The target was a MerR family transcriptional regulator from Bacteroidota.

Target sequence: MGEEKRISVEQCCAYYSIEISFMQQLDEHGLINLSHSKEKTFIDYEQLADLERYIRLHYDLEINMEGLETIKHLLQRIQNLQNEVKRLHNESHTGNS

Starting binder sequence: MSERVRKASQELLEEARKRGALEPIADLYSQLVELAEQEFSEEIEEEIVSIFREAREALKAAR

This is the structural model for those sequences.
Amino acid sequence: MGEEKRISVEQCCAYYSIEISFMQQLDEHGLINLSHSKEKTFIDYEQLADLERYIRLHYDLEINMEGLETIKHLLQRIQNLQNEVKRLHNESHTGNS
Amino acid sequence: MSERVRKASQELLEEARKRGALEPIADLYSQLVELAEQEFSEEIEEEIVSIFREAREALKAAR
């Protein structure tokens, strides 16, 4: 009886007042990763921040799946750059401060 | 921050304001600005500018 670190797609859609088909489209486009267990589908809590961003972009601003894919790729490129800069910074600023 | 990065940043911010998209992209924008303030090489600078510009294009792609 451990705590769940995920939420069912049904509960998630009810909470955000969105369509299940939207979650399915995000999954099909690789914007989120849904997991299947028995007869239910789940999303990990760690992905909710990304989901909330996609909800706002899509429902409020009418950005389509291709635009959401672009934004996801940009976030990945930013993360890669952050890791690179951090590594280089650590080499020049060794130890502590 | 270089003038190229500053200009690209301003262009994205202007587009986001025009679209009412400031809140949805705030995290992306904040991460880019933090990264841009740590400029390390011209290759990284060009990548940052490219990301700002592509984000702007993504906001314009609404349908």
């Amino acid at each position: 009886m451990g705590e769940e670190k995920r939420i069912s797609v049904e509960q998630c859609c009810a909470y955000y007042s969105i369509e299940i088909s939207f979650m399915q489209q995000l999954d099909e486009h690789g914007l989120i990763n849904l997991s299947h267990s028995k007869e239910k589908t789940f999303i990990d809590y760690e992905q909710l921040a990304d989901l909330e961003r996609y909800i706002r972009l899509h429902y409020d601003l009418e950005i389509n799946m291709e635009g959401l894919e672009t934004i996801k790729h940009l976030l990945q490129r930013i993360q890669n750059l952050q890791n690179e800069v951090k590594r280089l910074h650590n080499e020049s600023h060794t130890g502590n401060s | 921050m270089s003038e190229r990065v500053r200009k690209a940043s301003q262009e994205l911010l202007e587009e986001a304001r025009k679209r009412g998209a400031l809140e949805p992209i705030a995290d992306l924008y904040s991460q880019l600005v933090e990264l841009a303030e740590q400029e390390f090489s011209e290759e990284i600078e060009e990548e940052i500018v490219s990301i700002f510009r592509e984000a702007r294009e993504a906001l314009k792609a609404a349908r």

All structures and binding outcomes described here were predicted by computation, not measured.

## Design 1: position 54

Binder glutamate 54, in helix 3, was changed to histidine. The glutamate lay against target Leu74 and formed a salt bridge with target Arg77.

The edit was predicted to be strongly deleterious, and the starting design remained the incumbent. The variant could not be placed reliably on the target. Histidine is mostly uncharged at neutral pH, so losing the charge pair with Arg77 was a likely cause.

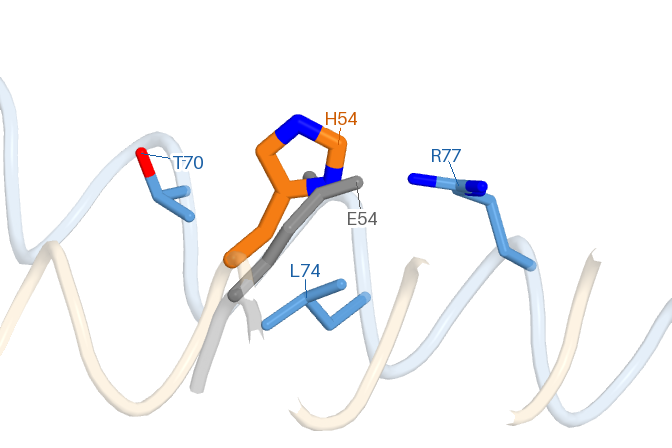
Glutamate 54 to histidine, with the old side chain in gray, the new one in orange, and target Thr70, Leu74 and Arg77 in blue. Each close-up shows one of several predicted models, with close polar atoms joined by dashes; the text goes by what most predictions agree on, which may be fewer bonds.

## Design 2: position 58

One turn further along binder helix 3, the edit was alanine 58 to valine. The alanine's methyl group rested on target Thr70 and Ile71.

This was predicted to be strongly beneficial, and the design became the incumbent. Val58 kept both contacts and also reached target Ile63 and Gly67, while binder Arg19 lost its hydrogen bond to the backbone of target Leu61. The branched side chain probably filled a largely nonpolar hollow that alanine had left partly empty.

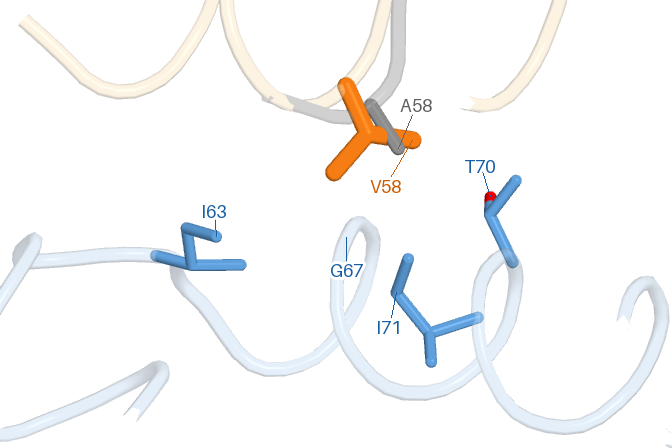
Alanine 58 to valine, beside target Ile63, Gly67, Thr70 and Ile71.

## Design 3: position 28

With Val58 carried forward, binder leucine 28 was changed to tyrosine. From helix 2, the leucine contacted target Leu75 and Ile78.

The edit was predicted to be deleterious and was dropped. Tyr28 met target Arg53, Ile71 and Leu75 but not Ile78, and binder Asp27 lost its salt bridge to Arg53. The long, polar-tipped ring may have fitted the leucine's space poorly and disturbed the neighboring charge pair.

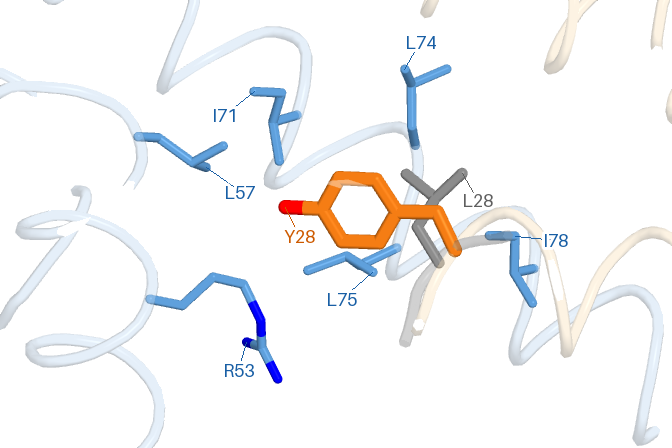
Leucine 28 to tyrosine, among target residues including Arg53, Ile71, Leu75 and Ile78.

## Design 4: position 35

The next edit in binder helix 2 was leucine 35 to phenylalanine. The leucine nestled against target Leu81, Gln82 and Val85.

Phenylalanine was predicted to be strongly deleterious, so the incumbent stood. No dependable model of the complex emerged. Since both residues are hydrophobic, shape was the likelier problem, with a rigid ring too bulky for a site that accommodated leucine.

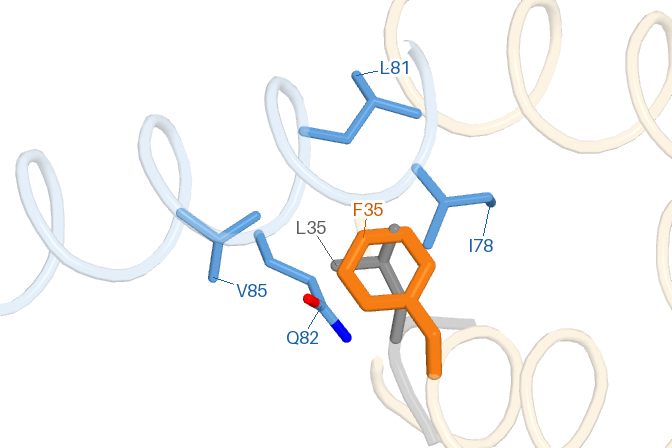
Leucine 35 to phenylalanine, with target Ile78, Leu81, Gln82 and Val85.

## Design 5: position 38

In the loop after helix 2, binder glutamine 38 was changed to phenylalanine. In the incumbent, the glutamine touched target Val85 and His89.

The predicted effect was neutral, and glutamine was retained. Phe38 contacted only Val85. This position at the edge of the interface probably offered too little enclosure to reward a larger hydrophobic group.

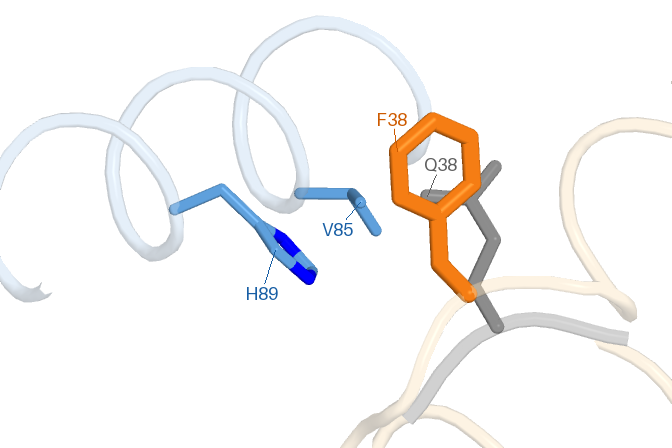
Glutamine 38 to phenylalanine, near target Val85 and His89.

## Design 6: position 47

Binder glutamate 47, in helix 3, was changed to alanine. It had made a salt bridge with target Arg77 and leaned on target Leu81.

The edit was predicted to be neutral and was not carried forward. Ala47 kept the Leu81 contact without the salt bridge, and binder Leu28 gained a contact with target Ile71. The charge pair may have been dispensable because binder Glu54 and Ser50 also engaged Arg77.

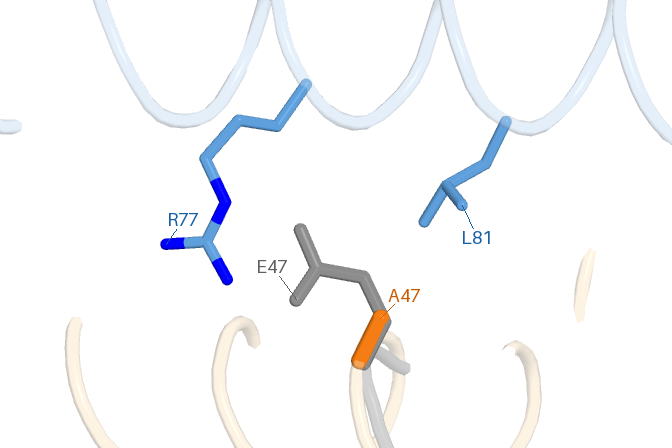
Glutamate 47 to alanine, with target Arg77 and Leu81.

## Design 7: position 24

Early in binder helix 2, the edit was proline 24 to glutamate. The incumbent's proline sat against target Arg56, Leu57 and Leu61.

Glutamate was predicted to be neutral, leaving the incumbent in place. It kept Leu57 and Leu61, lost Arg56, and brought its negative charge close to target Asp60. Elsewhere, binder Gln38 lost contact with target His89, and binder Ile44 with target Val85. Repulsion from Asp60 may have offset any advantage of replacing a proline in a helix.

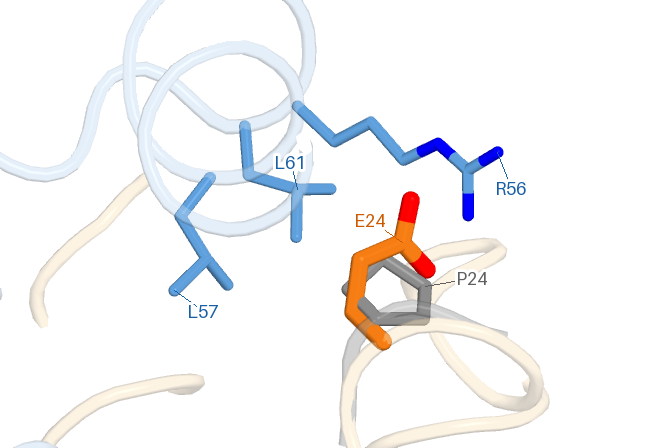
Proline 24 to glutamate, beside target Arg56, Leu57 and Leu61.

## Design 8: position 32

Binder leucine 32 was changed to lysine. This helix 2 residue had rested on target Ile78.

A strongly deleterious effect was predicted, and leucine stayed. The variant had no trustworthy bound arrangement. Lysine would probably have put a charge into the hydrophobic cluster around Ile78, where shedding its surrounding water would be costly.

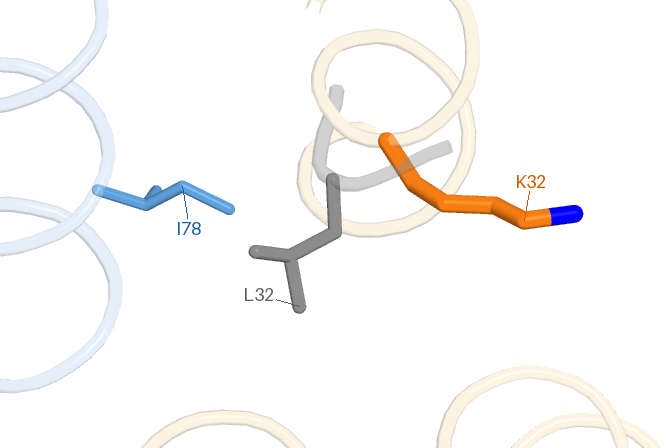
Leucine 32 to lysine, next to target Ile78.

## Design 9: position 24

Binder proline 24, still in contact with target Arg56, Leu57 and Leu61, was changed to glutamine.

The edit was predicted to be beneficial, and the new incumbent carried both Gln24 and Val58. The glutamine gave up Leu57 but kept Arg56 and Leu61, and it formed a hydrogen bond with target Asp60. Glutamate, of nearly the same size, had brought no gain, which suggested that the advantage lay in an uncharged amide able to donate a hydrogen bond to the aspartate.

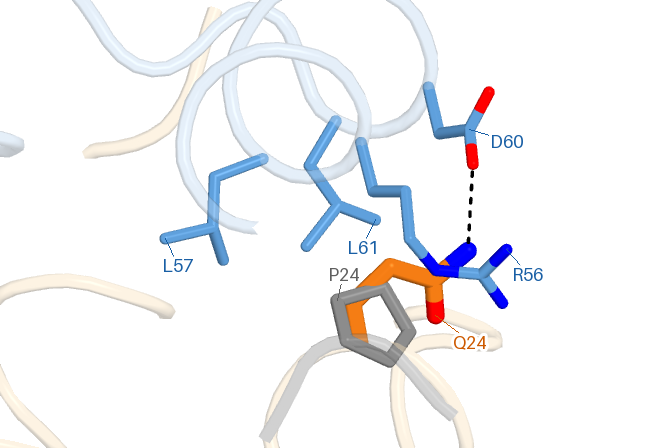
Proline 24 to glutamine, with target Arg56, Leu57, Asp60 and Leu61.

## Design 10: position 19

In binder helix 1, the edit was arginine 19 to lysine. The incumbent's arginine only grazed target Leu61.

Although it preserved the charge, the edit was predicted to be strongly deleterious and was discarded. Lys19 made no consistent target contact, the binder shifted on the target, and binder Gln24 lost its contact with target Arg56. Arginine may have helped to position this end of the binder, but its slight contact did not explain so large an effect.

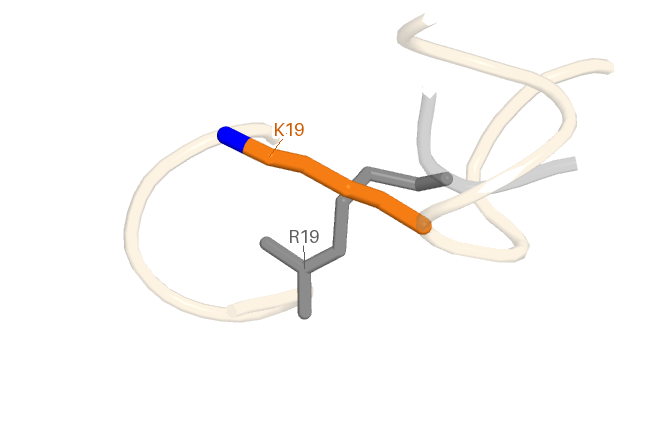
Arginine 19 to lysine, with the earlier binder superimposed on the variant's pose.

## Design 11: position 58

Binder valine 58 was changed to threonine. From helix 3, the valine contacted target Ile63, Gly67, Thr70 and Ile71.

Threonine was predicted to be strongly deleterious, and valine was kept. Thr58 touched only Gly67 and Ile71, although binder Arg19 regained its hydrogen bond to the backbone of target Leu61. Threonine resembles valine in shape but has a hydroxyl in place of one methyl. Taken with the alanine result, this suggested that the site needed both bulk and nonpolar character.

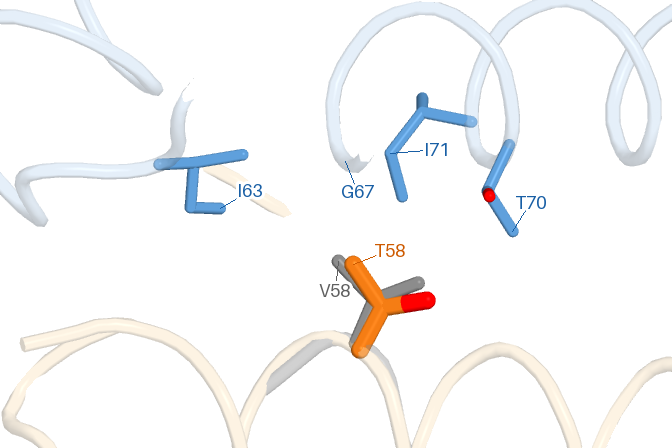
Valine 58 to threonine, beside target Ile63, Gly67, Thr70 and Ile71.

## Design 12: position 31

The edit in binder helix 2 was glutamine 31 to arginine. The glutamine was linked to target Gln82 by a hydrogen bond involving the backbone.

This was predicted to be strongly deleterious, so the incumbent was unchanged. With no reliable placement of the variant, new contacts could not be assigned. A longer, charged side chain may have been hard to accommodate near target Leu75 and Ile78.

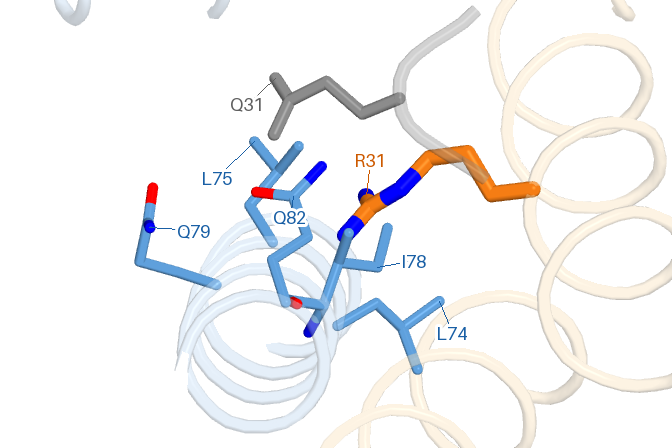
Glutamine 31 to arginine, overlaid on the incumbent's pose, with target Leu74, Leu75, Ile78, Gln79 and Gln82.

## Design 13: position 59

Near the end of helix 3, binder leucine 59 was changed to tyrosine. The leucine made only glancing contact with target Leu61 and Ile63.

The predicted effect was deleterious, and the edit was set aside. Tyr59 lay more fully against both residues, and the hydrogen bond from binder Arg19 to the backbone of target Leu61 returned. These added contacts did not account for the outcome. The ring may have fitted less well within the binder itself.

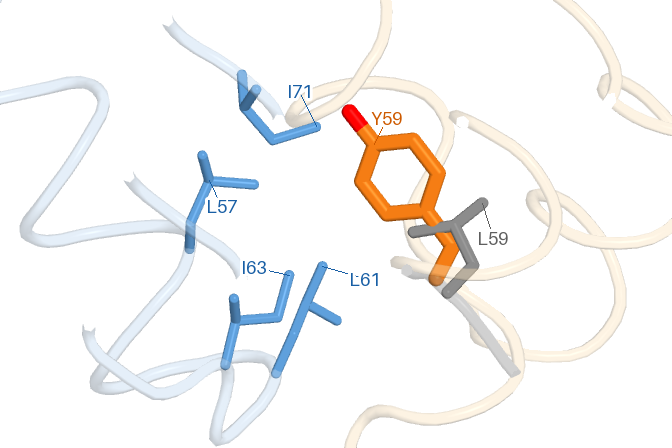
Leucine 59 to tyrosine, with target Leu57, Leu61, Ile63 and Ile71.

## Design 14: position 59

Binder leucine 59, lightly brushing target Leu61 and Ile63, was next changed to aspartate.

Aspartate was predicted to be strongly deleterious, and leucine again remained. No convincing complex was obtained. A short, charged residue suits nonpolar neighbors poorly and tends to weaken helices. Both variants here were consistent with leucine supporting the binder's own packing beside the interface.

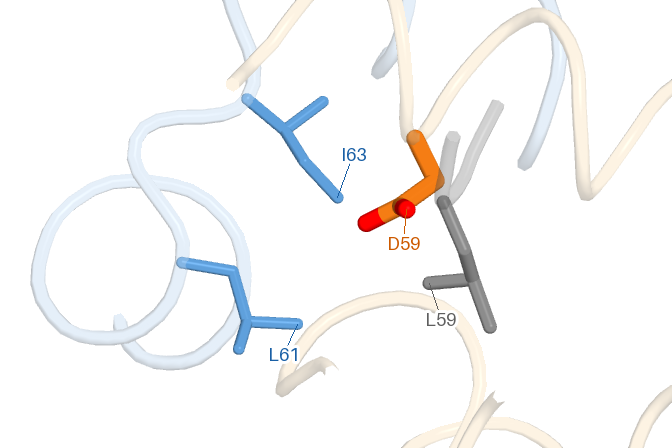
Leucine 59 to aspartate, overlaid on the incumbent's pose, near target Leu61 and Ile63.

## Design 15: position 39

In the loop between binder helices 2 and 3, the edit was glutamate 39 to glutamine. The glutamate had only marginal contact with target Val85 and His89.

The change was predicted to be neutral and was not adopted. Gln39 had no persistent partner on the target, so the charge at this peripheral position probably mattered little.

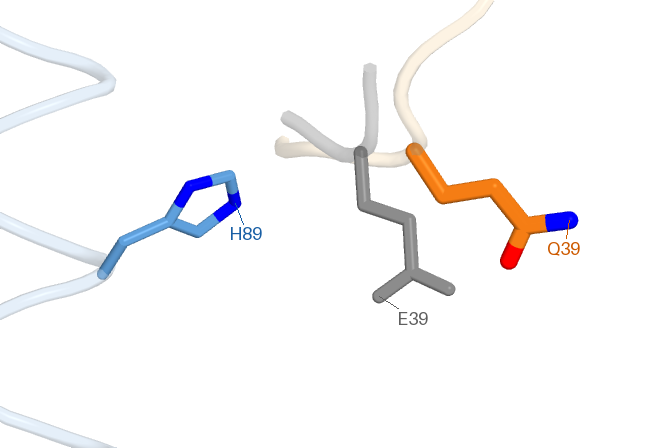
Glutamate 39 to glutamine, near target His89.

## Design 16: position 51

Binder isoleucine 51, in the middle of helix 3, was changed to aspartate. The isoleucine was seated against target Leu74, Arg77 and Ile78.

The edit was predicted to be strongly deleterious, and the incumbent held. The variant's position on the target could not be established. Any attraction to Arg77 was probably outweighed by the loss of hydrophobic contact and the cost of burying a carboxylate.

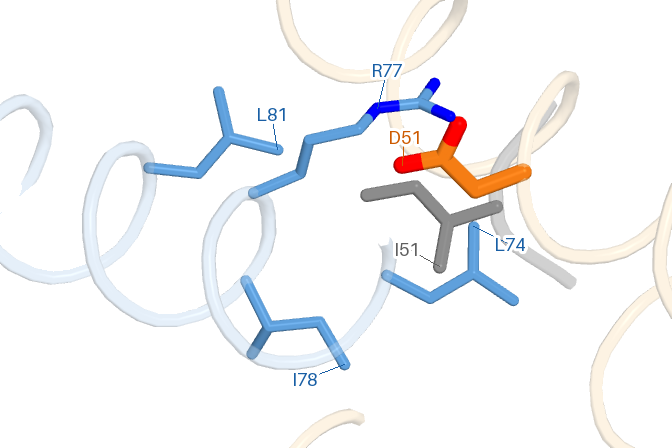
Isoleucine 51 to aspartate, overlaid on the incumbent's pose, with target Leu74, Arg77, Ile78 and Leu81.

## What the predictions favored

Design 9 was the best overall. Its two edits, alanine 58 to valine and proline 24 to glutamine, were together predicted to be strongly beneficial relative to the start, and its interface was modelled with confidence.

Final binder sequence: MSERVRKASQELLEEARKRGALEQIADLYSQLVELAEQEFSEEIEEEIVSIFREAREVLKAAR

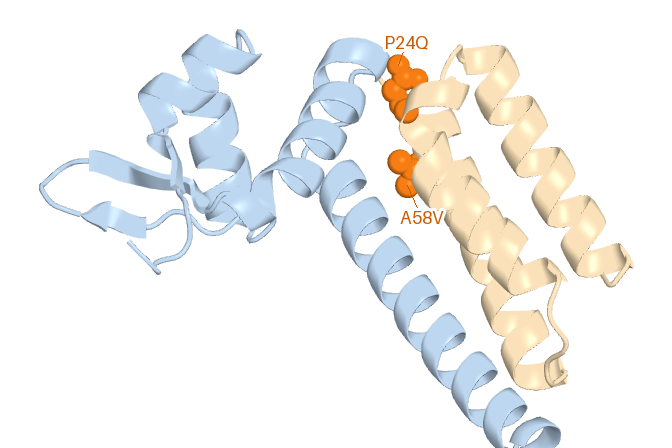
The final complex, with the target in pale blue, the binder in pale orange, and binder Gln24 and Val58 as orange spheres.

The predictions favored aliphatic side chains from binder helices 2 and 3 along the target's hydrophobic stripe of Ile71, Leu74, Leu75, Ile78, Leu81 and Val85. Binder Leu28, Leu32, Leu35 and Ile51 carried this surface. Valine at 58 extended it toward target Ile63 and Gly67, and was preferred to both alanine and threonine.

Around that core, they favored binder Glu54 opposite target Arg77 and an uncharged hydrogen bond donor, binder Gln24, opposite target Asp60. They also favored keeping binder Arg19, Gln31 and Leu59, despite their modest contacts. Binder positions 38, 39 and 47 each tolerated the one edit tried.

By these predictions, the things to avoid in the binder were aromatic rings in place of leucine at 28, 35 and 59, new charges at 31, 32, 51 and 59, and a polar group at 58.